The surface this binder covers is a mostly greasy patch built from helices near both ends of the target chain, edged by short loops and charged side chains. The target is a metalloregulator of the ArsR/SmtB family of transcription factors, from Gammaproteobacteria. The binder is a minibinder of 64 residues folded into three helices.

Target sequence: MASHAVELLKAMANEWRLMILCQLADGEKTVSELQSILGLSQSALSQHLAVLRRERVVSARKHAQSVSYSLAGEAAPKVMHTLHEVFCEAQGGE

Starting binder sequence: MREENKEYLEAAKSGSEEDQAEAAKNFIEIVLNLLNFDDYDPDELIEVGIELIKIFLRIRRRFN

Backbone model:
């Protein structure tokens, strides 16, 4: 019904947000882990995660005192997988 | 099913902006078929897909 593909890809087509997604591609990560890896302020990371969550690219999970994020649904994992297969085939060395 | 496309990889890595746009169009078509999205603007989707691929290649170098 809606143009979900365009909005999903728009949410992913940002340097910081795509870096977040690359980190989530192999598993769930906490906000603290993402902050440490990316070097973003808490407010900047929170804003990017909110965009990704709103477009259902990621989902949040609370566990005790921490919040973790993972890729959500079927679309985002498939897009990330395809990006890696097509454009990162040489990551193993050549 | 063999849906790998070495031509997309080569265009994305070595090519001009026109070659990269062509690779993005083919990549987006593959992704759309996988996701079964029917309600989209093909021109806008291709433009976003090109941007997505360019960003991905840029950050891949930063993390590897």
């Amino acid at each position: 019904m809606a143009s979900h593909a365009v909005e999903l890809l728009k949410a992913m087509a940002n340097e910081w947000r795509l870096m977040i997604l690359c980190q989530l591609a192999d598993g769930e990560k906490t906000v603290s882990e993402l902050q440490s890896i990316l070097g973003l302020s808490q407010s900047a990371l929170s804003q990017h995660l909110a965009v990704l969550r709103r477009e259902r690219v990621v989902s949040a999970r609370k566990h005790a005192q921490s919040v973790s994020y993972s890729l959500a649904g079927e679309a985002a994992p498939k897009v990330m997988h395809t990006l890696h297969e097509v454009f990162c085939e040489a990551q193993g060395g050549e | 099913m063999r849906e790998e496309n070495k031509e997309y990889l080569e265009a994305a890595k070595s090519g001009s902006e026109e070659d990269q746009a062509e690779a993005a169009k083919n990549f987006i078509e593959i992704v759309l078929n996988l996701l079964n999205f029917d309600d989209y603007d093909p021109d806008e989707l291709i433009e976003v897909g090109i941007e997505l691929i360019k960003i991905f290649l840029r950050i891949r170098r930063r993390f590897n």

In the starting model, helix 1 of the binder rested Tyr8 on target Val86, and Leu9 and Ala12 on target Phe87. Helix 2 placed Phe27 and Val31 against target Thr82, and Leu35 against target Ala75 and Lys78. Helix 3 supplied the longest stripe: Leu45, Val48, Leu52, Ile55, Phe56 and Ile59 ran across target residues from Ala5 to Leu18 and on to Leu83, while Glu44 formed a salt bridge with target Lys10. All structures and outcomes here are computed, not measured, so whether any of these designs binds is unknown. Each design was compared with the parent, the running best at that point.

The first design carried one swap, I59L, near the end of binder helix 3. It was predicted to be harmless, with affinity unchanged, and the parent stayed as it was. Ile59 had packed on target Glu15, Leu18 and Met19; Leu59 kept the last two. Both side chains are greasy and equal in size, which probably explains the tie.

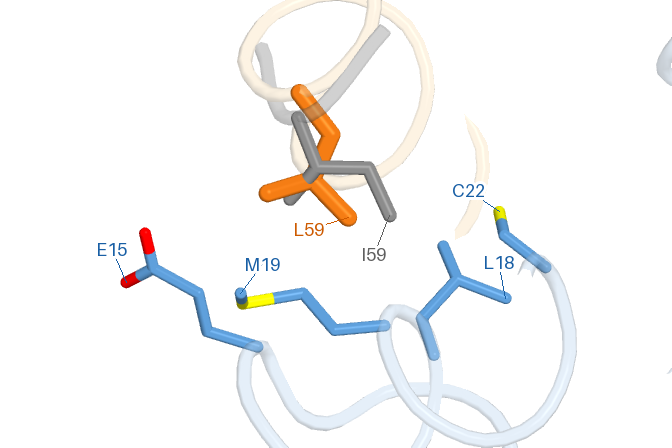
Close-up of I59L with target Glu15, Leu18, Met19 and Cys22; the old side chain is gray, the new one orange and the target blue. Only one of the repeated predictions is pictured each time, with dashes for its possible hydrogen bonds; the text counts only contacts that most of the models share.

The next design paired R58A/I59L, both on binder helix 3. Predicted affinity again did not change, and the parent was kept. Arg58 had only grazed target Glu15, and Ala58 made no steady contact; Leu59 sat on target Leu18 and Met19 as before. So weak a contact at Arg58 was probably worth little.

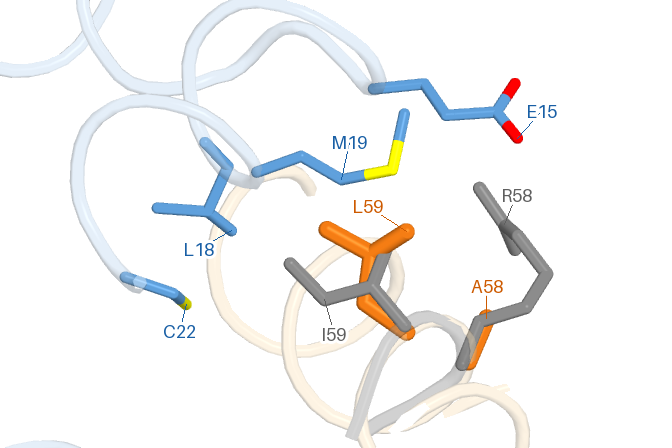
Close-up of R58A/I59L with target Glu15, Leu18, Met19 and Cys22.

E7K/R60E followed, reversing one charge on binder helix 1 and another on helix 3. This design was expected to be a stronger binder, by a plain margin, and became the parent. Residue 7 touched nothing steadily before or after. Arg60 had packed on target Cys88, whereas Glu60 only brushed it. Elsewhere, binder Ile30 gained target Thr82, while Leu57 lost Phe87 and Ile59 lost Glu15. These contacts do not explain the gain, and the two swaps were not separated.

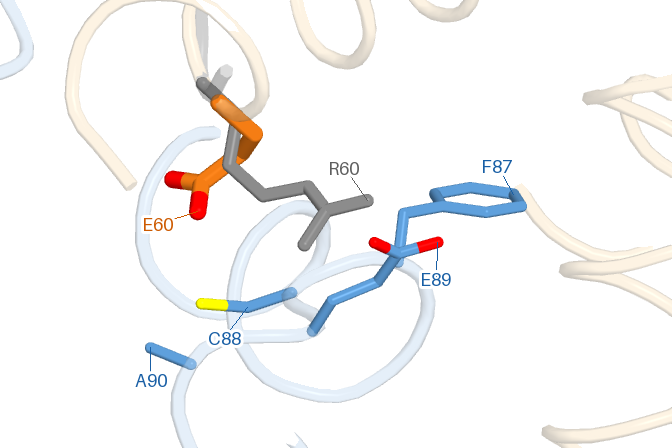
Close-up of R60E with target Phe87, Cys88, Glu89 and Ala90.

F37Y/D39N changed the binder loop between helices 2 and 3. The pair was predicted to be helpful, again plainly, and was carried forward. Phe37 had lain on target Ala5 and Leu8; Tyr37 kept only Ala5. Asp39 had skimmed target His4, and Asn39 made no steady contact. Several helix 3 contacts also thinned, so the contact list does not account for the improvement. Tyrosine does keep the aromatic ring while adding a polar group, which may suit a loop at the interface edge.

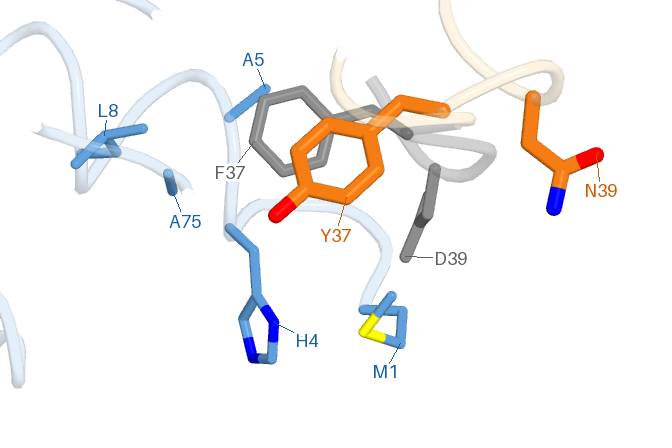
Close-up of F37Y/D39N with target Met1, His4, Ala5, Leu8 and Ala75.

K6R, on binder helix 1, was tried alone. Predicted affinity fell, and the parent was retained. Lys6 had made no steady contact; Arg6 grazed target Gly92 and Gly93. The salt bridge between binder Lys13 and target Glu89 disappeared, which may have contributed, although some helix 3 contacts were gained.

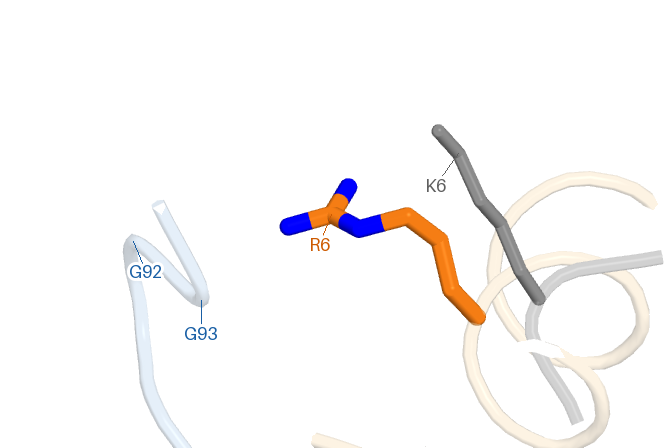
Close-up of K6R with target Gly92 and Gly93.

K6R/D19E put the same arginine beside a longer acid at the start of helix 2. The design was expected to be a weaker binder, and the parent did not change. Neither residue touched the target steadily before or after, and Glu44 and Phe56 even gained contacts with target Val6 and Cys22. This time no loss of the Lys13 salt bridge was seen, so that loss cannot be the whole story for Arg6. The contacts leave the result unexplained.

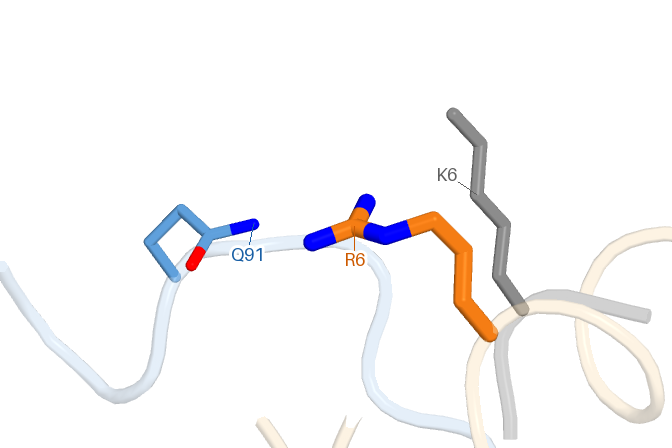
Close-up of K6R, from the K6R/D19E design, with target Gln91.

K13R/I55M joined a swap on helix 1 to one in the middle of helix 3. Together they were predicted to be harmful, and strongly so; the parent stood. Arg13 kept the salt bridge with target Glu89. Ile55 had packed on target Ala13, Asn14, Glu15 and Leu18, but Met55 held only the first two. The reduced packing at residue 55 is a likely contributor, though neither swap was tested alone.

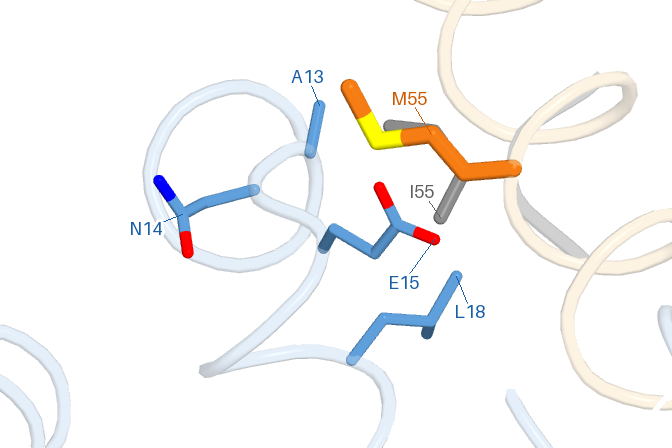
Close-up of I55M with target Ala13, Asn14, Glu15 and Leu18.

L34Q/I55T returned to that position and added a change on helix 2. The pair was expected to reduce affinity, by a plain step, and was not kept. Leu34 had made a hydrogen bond through its own backbone to target Lys78; Gln34 packed on that lysine instead. Thr55 kept Asn14, Glu15 and Leu18 but lost Ala13. Threonine is smaller and more polar than isoleucine, which may have weakened this greasy contact, but the share of each swap is unknown.

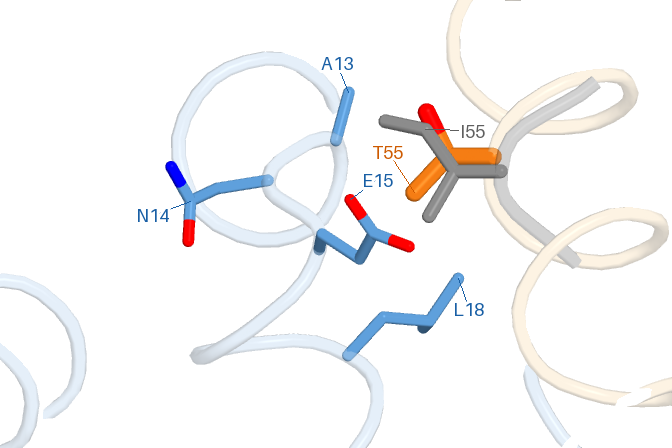
Close-up of I55T with target Ala13, Asn14, Glu15 and Leu18.

N5L/L35G altered helix 1 and helix 2 at once. Predicted affinity dropped by a large amount, and the parent was kept. The side chain of Asn5 had hydrogen-bonded to the backbone of target Glu85 and rested on Val86, while Leu35 had covered target Ala75 and Lys78. The model could not place the new design reliably, so its contacts cannot be read. Leucine cannot replace the amide's hydrogen bond, and glycine has no side chain to pack; either loss could have contributed.

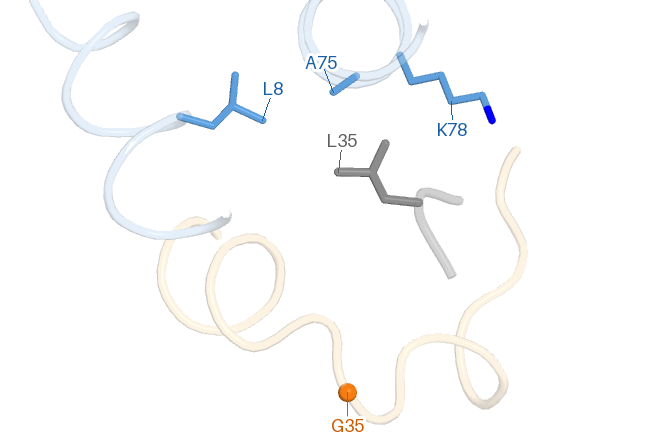
Close-up of L35G, laid onto the earlier design's pose, with target Leu8, Ala75 and Lys78.

F56M swapped an aromatic residue on helix 3 for a flexible one. It was predicted to be harmful by a wide margin, leaving the parent in place. Phe56 had packed on target Leu18, Leu83, His84 and Phe87. Met56 gave up His84 and picked up Cys22, so the local count barely moved. Farther away, however, Asn5 lost its hydrogen bond and Lys13 its salt bridge. The missing aromatic ring probably matters here.

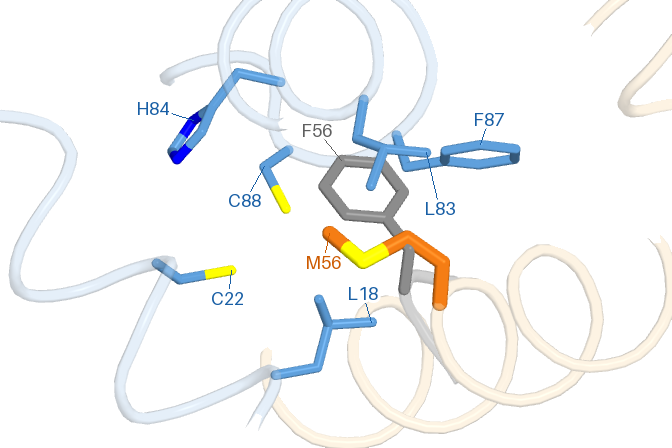
Close-up of F56M with target Leu18, Cys22, Leu83, His84, Phe87 and Cys88.

Y40I/R62L changed the loop and the far end of helix 3. Predicted affinity held level, and the parent remained. Tyr40 had hydrogen-bonded through its side chain to the backbone of target His4 and packed on Ala5; Ile40 packed on Ala2 instead. Arg62 lost its salt bridge with target Glu15 when it became leucine. As a pair, these lost polar contacts seem to have carried little net weight.

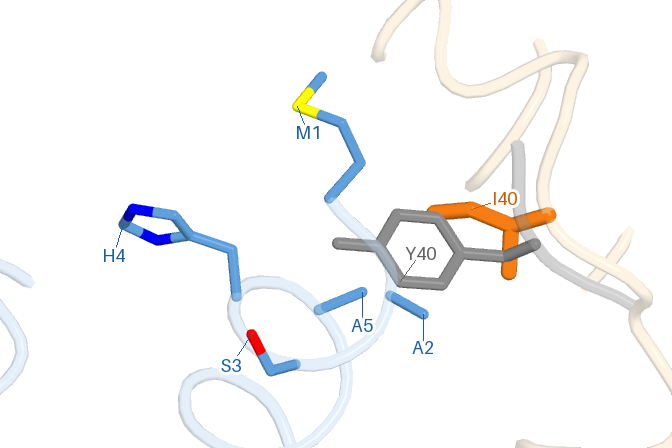
Close-up of Y40I with target Met1, Ala2, Ser3, His4 and Ala5.

N26Y/I59L combined a new aromatic residue on helix 2 with the leucine seen before. The design was predicted to be helpful, a plain gain, and became the parent. Asn26 had barely reached target Val86, whereas Tyr26 packed on it. Leu59 touched Glu15, Leu18 and Met19, one more residue than Ile59 had in this parent. Since I59L alone had made no difference in the starting design, Tyr26 is the likelier source, but N26Y was never isolated.

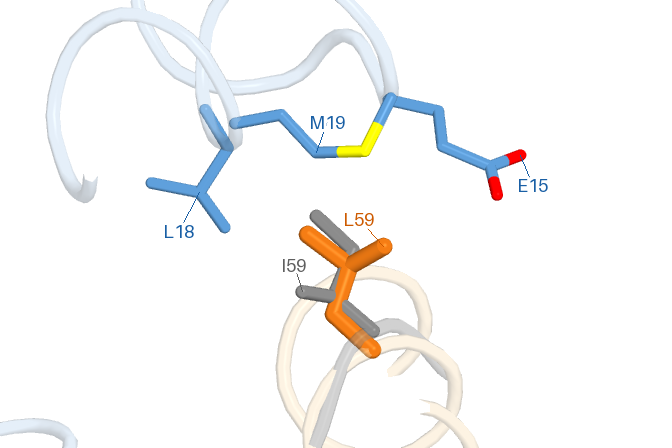
Close-up of I59L, from the N26Y/I59L design, with target Glu15, Leu18 and Met19.

N5D made a small change on helix 1, amide to acid. Predicted affinity decreased sharply, and the parent was unchanged. Asp5 still packed on target Val86 but lost the hydrogen bond to the backbone of Glu85. That loss, together with a new negative charge near an acidic residue, probably explains the fall.

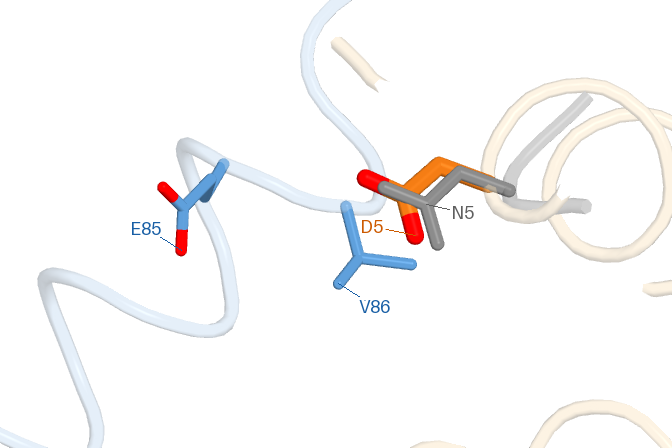
Close-up of N5D with target Glu85 and Val86.

L9I/D38L changed helix 1 and the loop. The pair was expected to be a much weaker binder, and the parent stayed. Ile9 packed on target Phe87 and Glu89 just as Leu9 had, and residue 38 touched nothing steadily in either form. The contacts offer no explanation, and the swaps were not separated.

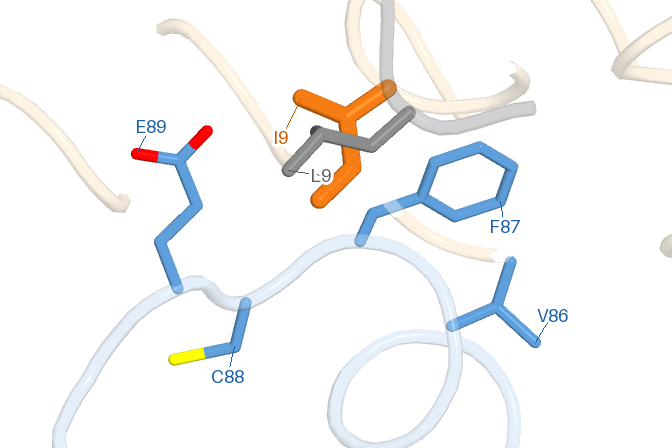
Close-up of L9I with target Val86, Phe87, Cys88 and Glu89.

E29D/F63N shortened an acid on helix 2 and replaced a ring near the binder's C-terminus. It was predicted to be harmless, neither gaining nor losing, and the parent was retained. Residue 29 made no steady contact in either form. Phe63 had packed on target Met19, and Asn63 did not. That lone contact at the end of the helix may have added little.

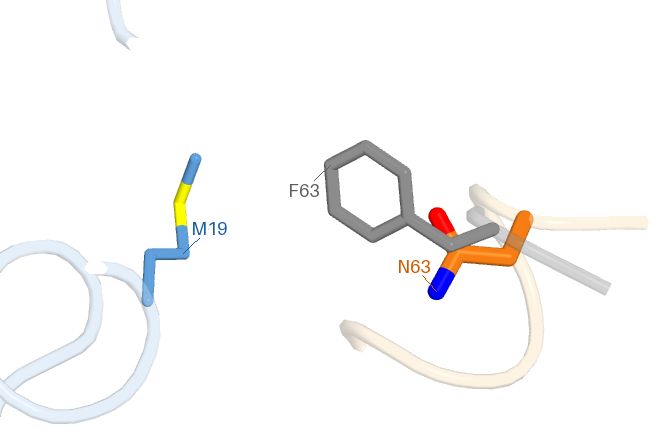
Close-up of F63N with target Met19.

L9S put a small polar residue on helix 1. The swap was expected to enhance affinity, by a plain margin, and the design became the parent. Leu9 had packed on target Phe87 and Glu89. Ser9 gave up Glu89 but stayed on Phe87, and its side chain hydrogen-bonded to that residue's backbone. The new polar contact probably outweighed the lost greasy surface.

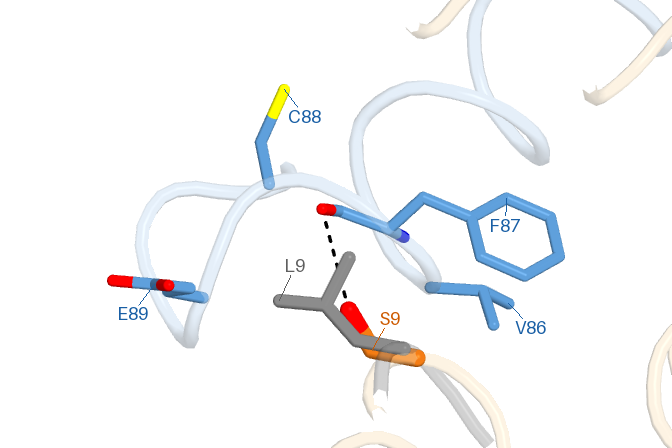
Close-up of L9S with target Val86, Phe87, Cys88 and Glu89.

L35F/Y40H enlarged a residue on helix 2 and shrank one in the loop. Predicted affinity fell, and the parent was kept. Phe35 reached more target residues than Leu35, touching Ala5, Leu8, Ala75 and Val79, but left Lys78. His40 lost the packing of Tyr40 on Ala2 and Ser3, and Tyr37 lost His4. The larger ring may fit poorly despite its wider reach, though the pair leaves this open.

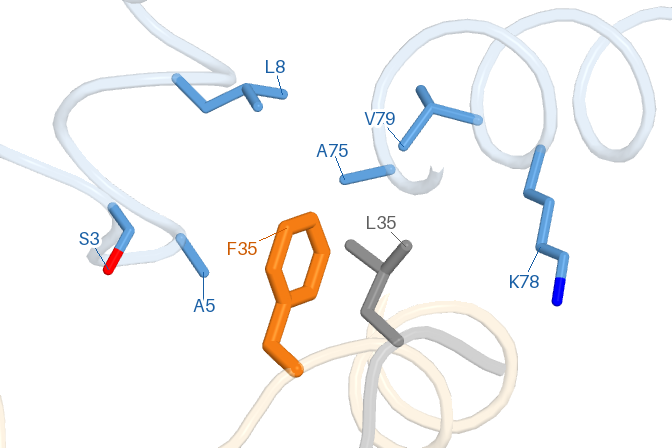
Close-up of L35F with target Ser3, Ala5, Leu8, Ala75, Lys78 and Val79.

K6R/D38T brought arginine back to helix 1 with a loop change. The design was predicted to be harmful, to a plain degree, and the parent held. Arg6 only skimmed target Ala90, and residue 38 again made no steady contact. Binder Arg58 lost a salt bridge with target Glu15, a possible contributor.

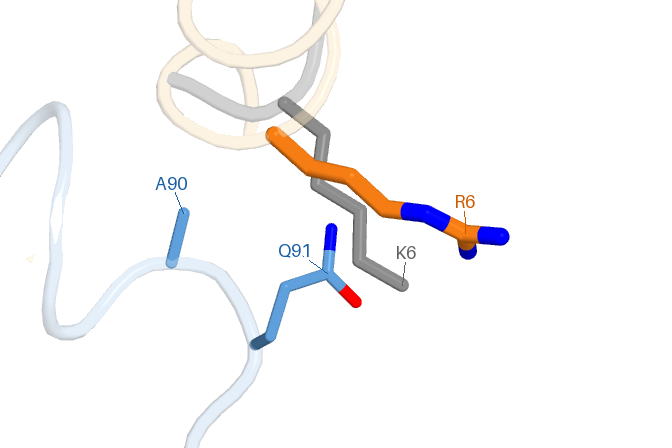
Close-up of K6R, from the K6R/D38T design, with target Ala90 and Gln91.

R62E reversed a charge near the end of helix 3. Predicted affinity stayed put, and so did the parent. Arg62 had barely met target Met19, and Glu62 made no steady contact, so there was probably little to lose.

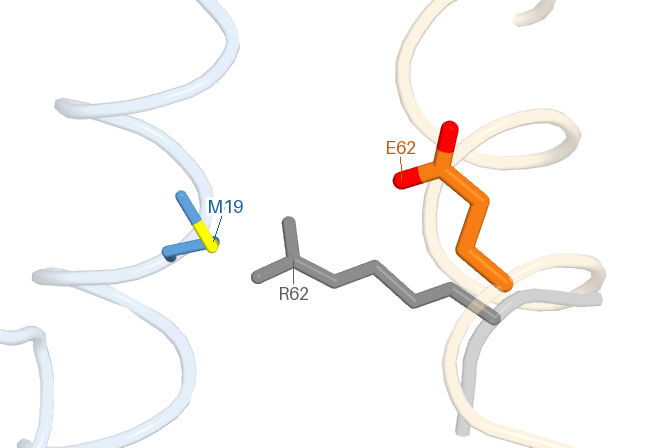
Close-up of R62E with target Met19.

The overall best was therefore the L9S design, which also carried E7K/R60E, F37Y/D39N and N26Y/I59L. It was predicted to be a far stronger binder than the starting design.

Final binder sequence: MREENKKYSEAAKSGSEEDQAEAAKYFIEIVLNLLNYDNYDPDELIEVGIELIKIFLRLERRFN

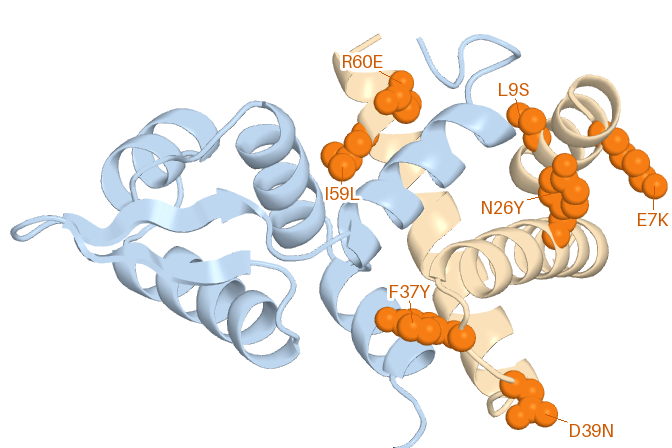
The whole final complex, with the target pale blue, the binder pale orange and the side chains that differ from the start shown as orange spheres.

The predictions favor a binder that meets target Glu85, Val86 and Phe87 with a few exact polar contacts set among greasy ones. Position 5 wants asparagine, whose side chain bonds to the Glu85 backbone; aspartate alone was costly, and leucine did badly in a pair. Position 9 favors serine, bonding to the Phe87 backbone. An aromatic residue at position 26, over Val86, looks useful, though it was tested only alongside I59L.

In the middle of helix 3, position 56 wants phenylalanine against target Leu18, Leu83, His84 and Phe87. Position 55 appears to want isoleucine, and position 35 leucine over Ala75 and Lys78, but every alternative there came paired with another swap. Position 59 accepts isoleucine or leucine. Leu45, Val48, Leu52 and Ile53 also line the interface, but were never varied.

The edges are more forgiving: changes at positions 62 and 63 made no predicted difference. Arginine at position 6 is best avoided, since it lowered predicted affinity alone and in both pairs, for reasons the contacts do not show. The gains with E7K/R60E and F37Y/D39N belong to the pairs, not to any single residue. More contacts did not always mean a better prediction; keeping the right side chain at the central positions mattered more.